# Nanobody variants against an IclR family transcriptional regulator

Target, an IclR family transcriptional regulator from Actinomycetes: MTTDTAPHLTDTGEPSGGRATAGANASEKTLLVLEAALTHSRFSKVVESTGLAKATTHRILGTLLGHGFVALAADGSYLPGPKILSLAGRALERIDISAIAQPFVDDLVAKAHCTVHLGVVNGDEIVYLIRSDSDKPYRMPSRVGNAIPLHSSGIGKAVLSGYTDDSLRRFVERAGLAPRTEHTITTLDALRAEVATVRELGYAMDREENVPGLVCVAAPIRDHTRTITYGVSISTLTLEHTIDQVEAMAPMAIETADKISVALGYNA

Starting nanobody, numbered sequentially along the chain: QLQLVESGGGLVQAGGSMRLSCAASGTGTIKLAGWHRQAPGKQRELVAKIIRGTPSYDDSVKGRFTISRDNTKNTVYLQMNSLKVEDTAVYYCAAVYRSEDLSLYWGQGTQVTVSS

All structures and outcomes here are computed predictions, and none is an experimental measurement.

## 1. G34->Y

G34->Y likely makes the nanobody a far looser binder than the starting design. In CDR1, G34 only grazes target L239, and with tyrosine there the binder cannot be placed reliably. Glycine has no side chain, so a ring probably takes up space that L239 needs. The starting design remains the current lead.

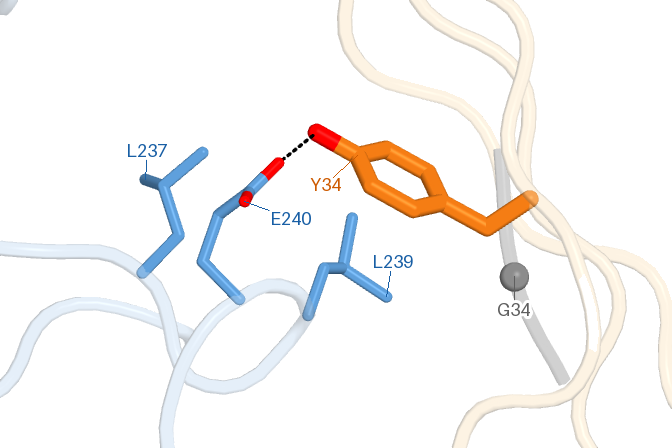
G34->Y beside target L237, L239 and E240, with the old residue gray, the new one orange and the target's residues blue. The close-ups each come from a single predicted structure, whose polar contacts are dashed; some don't hold up in repeat predictions, and the text doesn't count them.

## 2. L32->F + D101->E

As a variant of the current lead, L32->F + D101->E is predicted to be a much weaker binder. Beforehand, L32 in CDR1 rests against target Y138, and D101 in CDR3 forms a salt bridge with target R143. The variant has no dependable binding geometry. The ring may crowd Y138, or the longer acid may misalign the bridge, but the effects cannot be separated. Both edits are dropped.

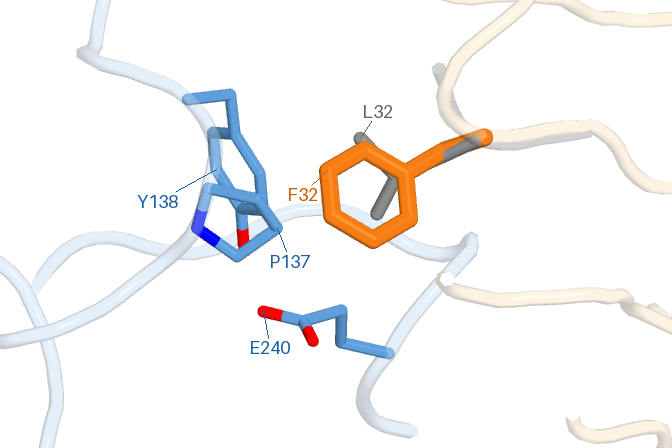
L32->F, overlaid on the earlier design's pose, with target P137, Y138 and E240.

## 3. L104->N

Against the target, the L104->N variant is predicted to perform far worse than the current lead. L104 in CDR3 lies against target G213, whereas the variant settles into no clear position. Leucine probably covers this loop in a way that a polar amide cannot. L104 stays.

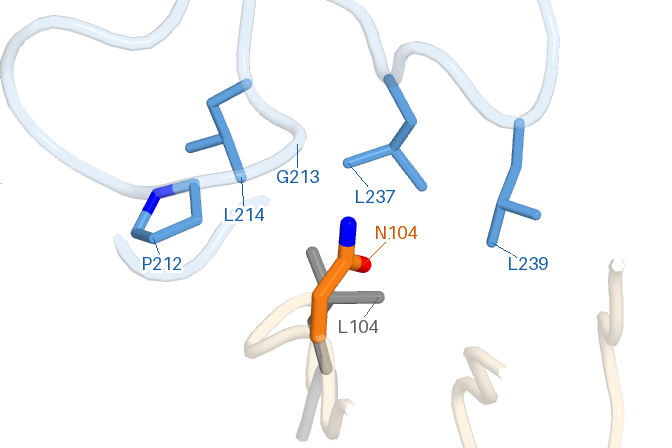
L104->N, overlaid on the earlier design's pose, with target P212, G213 and L214.

## 4. R52->N + L102->M

With R52->N + L102->M in place, the target is predicted to be engaged better than by the current lead. In CDR2, R52 leans on target P137, which N52 only brushes. In CDR3, L102 has a backbone-to-backbone hydrogen bond with target R139 and contacts target M140, P141 and L237, while M102 instead lies along target Y138 and R139. Binder K49 also loses its hydrogen bond to the backbone of target E240.

Flexible methionine may fit this loop better, but the contact changes are mostly losses and do not explain the gain. Neither edit can be credited alone, and both carry forward.

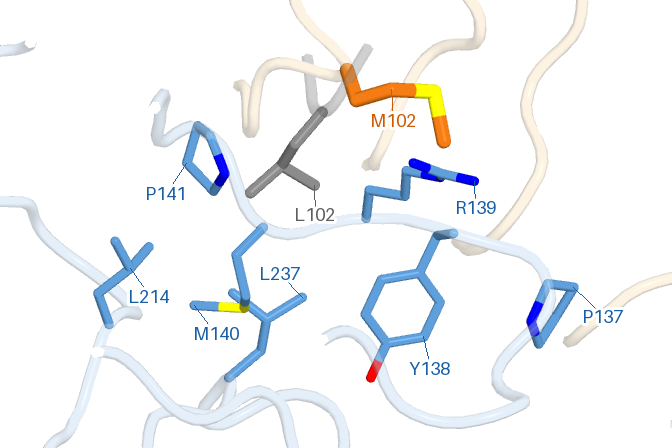
L102->M with target Y138, R139, M140, P141 and L237.

## 5. N52->E

N52->E likely gives a tighter binder than the current lead. The glancing touch of N52 on target P137 becomes a firm contact, plausibly because glutamate reaches farther. The original arginine also reaches P137, but its removal is not tested alone, so the role of charge is unclear. E52 is kept.

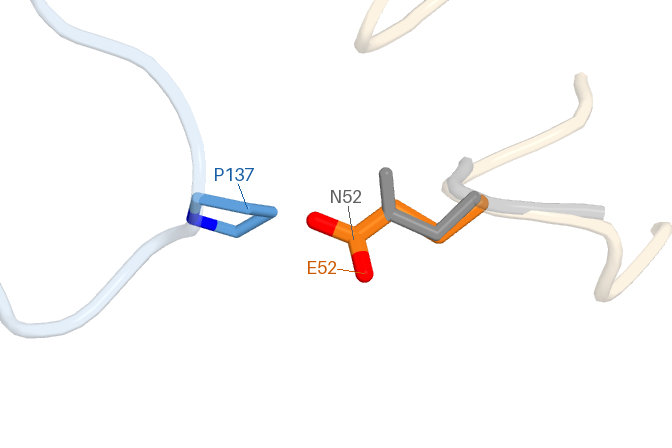
N52->E beside target P137.

## 6. L104->Y

L104->Y is expected to be a far weaker binder than the current lead. Leucine's contact with target G213 gives way to an uncertain placement of the whole binder. Since asparagine also fares badly, the site seems to need both moderate size and nonpolar character. The edit is discarded.

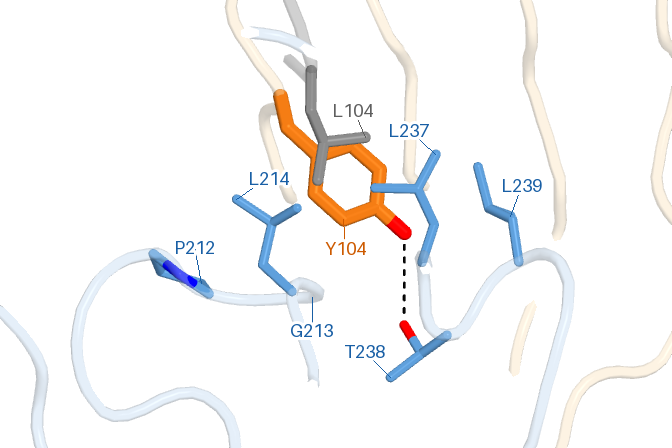
L104->Y with target P212, G213, L214 and L237 to L239.

## 7. K31->V

The K31->V variant performs better than the current lead in the prediction. K31 in CDR1 skims target P137 and Y138, while V31 sits against P137, and neighboring binder L32 gains contact with target E240. A compact nonpolar side chain may suit the proline ring better than a long, charged one. V31 joins the lead.

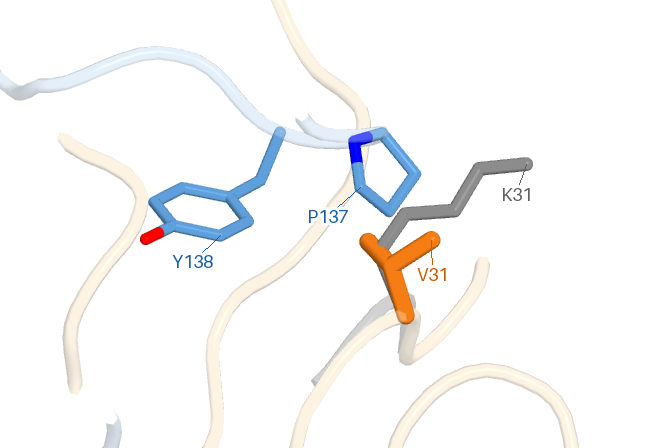
K31->V beside target P137 and Y138.

## 8. K49->D + S99->Q

With K49->D + S99->Q in place, modelled engagement of the target is far worse than with the current lead. K49 in CDR2 donates a hydrogen bond to the backbone of target L239 and forms a salt bridge with target E240, while S99 in CDR3 has no lasting contact. No trustworthy complex emerges for the variant. Aspartate cannot replace either bond and should repel E240, making it the likelier cause, though it is not tested alone. Neither edit is kept.

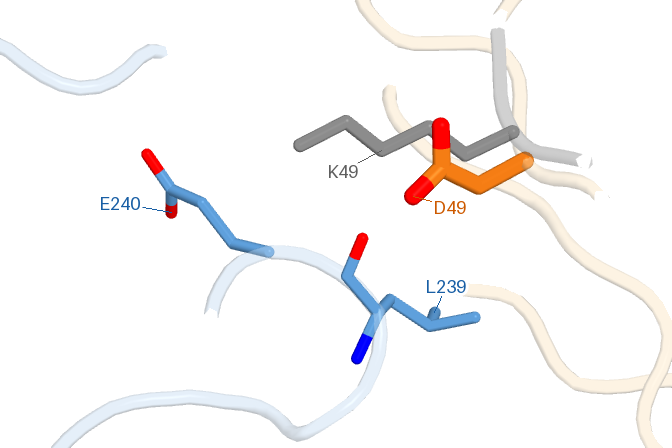
K49->D beside target L239 and E240.

## 9. Y97->T + R98->S

Y97->T + R98->S likely tightens binding relative to the current lead. In CDR3, neither Y97 nor T97 holds a steady contact with the target, and the faint touch of R98 on target P137 disappears with serine. The contacts do not account for the gain, although smaller side chains might help the loop adopt its bound shape. The edits carry forward together.

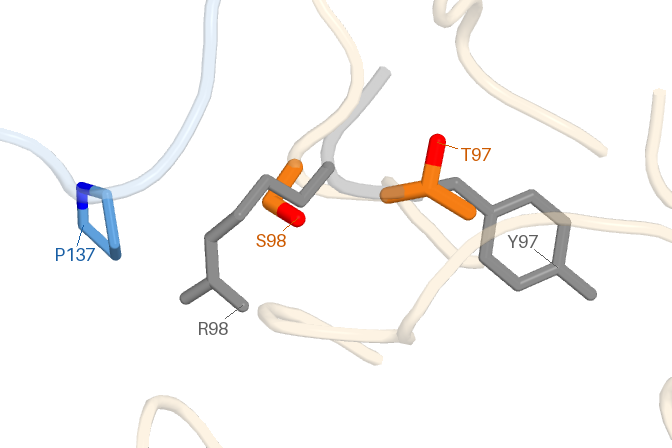
Y97->T + R98->S with target P137.

## 10. V96->M

As a variant of the current lead, V96->M is computed to be a weaker binder. Both side chains at this CDR3 position meet target Y138, but the variant loses the salt bridge from binder D101 to target R143. The longer methionine may nudge the loop out of line. V96 stays.

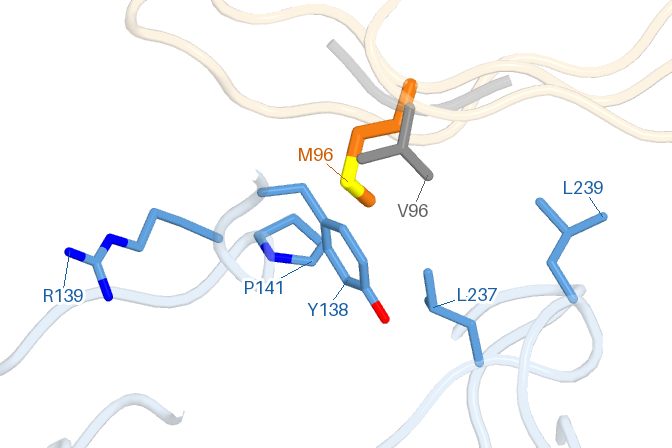
V96->M with target Y138, R139, P141, L237 and L239.

## 11. V31->L

Against the target, the V31->L variant is predicted to perform worse than the current lead. In this lead, V31 only lightly touches target P137 and Y138. L31 settles against Y138, yet the bridge between binder D101 and target R143 is again lost. Extra bulk near Y138 may shift the binder enough to cost more than the new contact provides. V31 is retained.

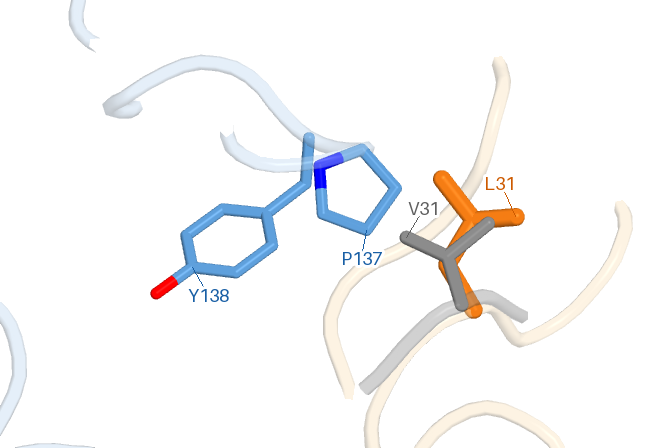
V31->L beside target P137 and Y138.

## 12. V96->Y

With V96->Y in place, the target is expected to be engaged far less well than by the current lead. V96 contacts target Y138, but with tyrosine the binder finds no convincing orientation. Together with the methionine result, this suggests a tight space where a rigid ring is harder to accommodate than a flexible chain. The lead is unchanged.

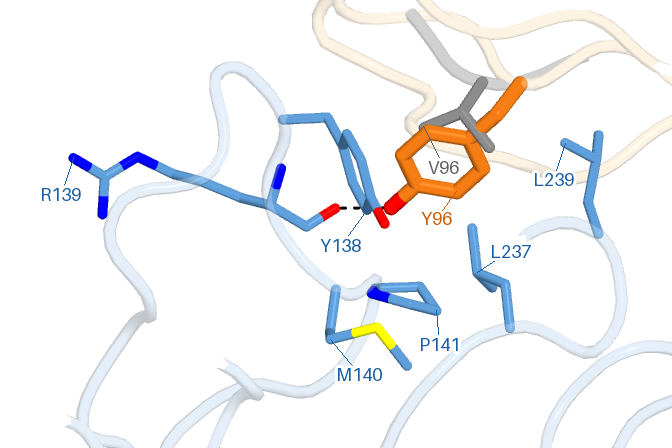
V96->Y with target Y138 to P141, L237 and L239.

## 13. L32->Y

L32->Y likely makes a much looser binder than the current lead. L32 contacts target Y138, L239 and E240. Y32 keeps these, reaches target P137 and adds a hydrogen bond to E240, while binder framework residue H36 loses its close packing against target T238. The added contacts do not explain the result, but the ring may lever the framework away from the target. L32 stays.

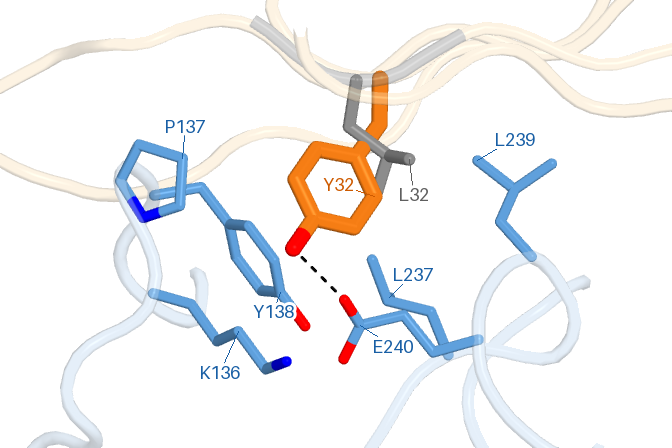
L32->Y with target P137, Y138, L239 and E240.

## 14. I51->R

As a variant of the current lead, I51->R is predicted to be about as effective a binder. I51 in CDR2 rests on target P137, whereas R51 forms a salt bridge with target E240. Binder E52 loses its contact with target P137, and binder M102 loses target Y138. The new charge pair appears to offset the lost packing without exceeding it. I51 is retained.

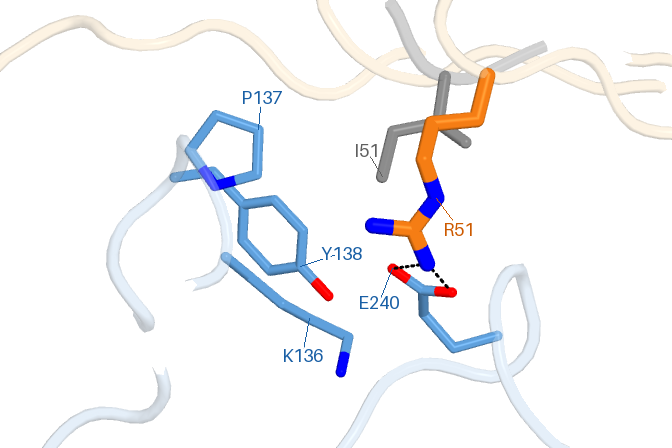
I51->R with target K136, P137, Y138 and E240.

## Final design

The best design overall is variant 9: QLQLVESGGGLVQAGGSMRLSCAASGTGTIVLAGWHRQAPGKQRELVAKIIEGTPSYDDSVKGRFTISRDNTKNTVYLQMNSLKVEDTAVYYCAAVTSSEDMSLYWGQGTQVTVSS

It carries K31->V + R52->E + Y97->T + R98->S + L102->M. Its predicted binding is far better than that of the starting design, and its interface is modelled with confidence.

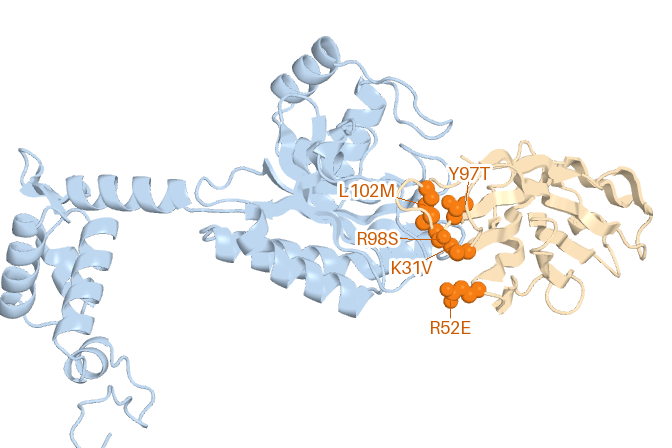
The final complex, with the target pale blue, the binder pale orange and side chains that differ from the start as orange spheres.

## What this target wants from a binder

The predictions favor closely fitting nonpolar side chains, held in place by a few polar links. Target L239 is surrounded by binder L32, H36, L46 and A94, with H36 hydrogen bonded to target T238 and glycine preferred over tyrosine at binder position 34. Binder L104 and W106 cover target G213, and W106 also hydrogen bonds to the backbone of target P212. The roles of H36, L46, A94 and W106 rest on modelled contacts alone.

Around target Y138, the favored design uses aliphatic side chains: L32, V96 and M102, the last introduced only as part of a pair. Beside target P137, it uses I51 and E52, with compact valine at binder position 31. The smaller T97 and S98 are favored together despite having no steady target contact. Complementary charges complete the interface, pairing binder K49 with target E240 and binder D101 with target R143.

The predictions argue against aromatic rings at binder positions 32, 34, 96 and 104, longer side chains at 31 and 96, a polar amide at 104 and, probably, an acid at 49. They also give no advantage to extra bulk that gains a local contact while loosening an existing one.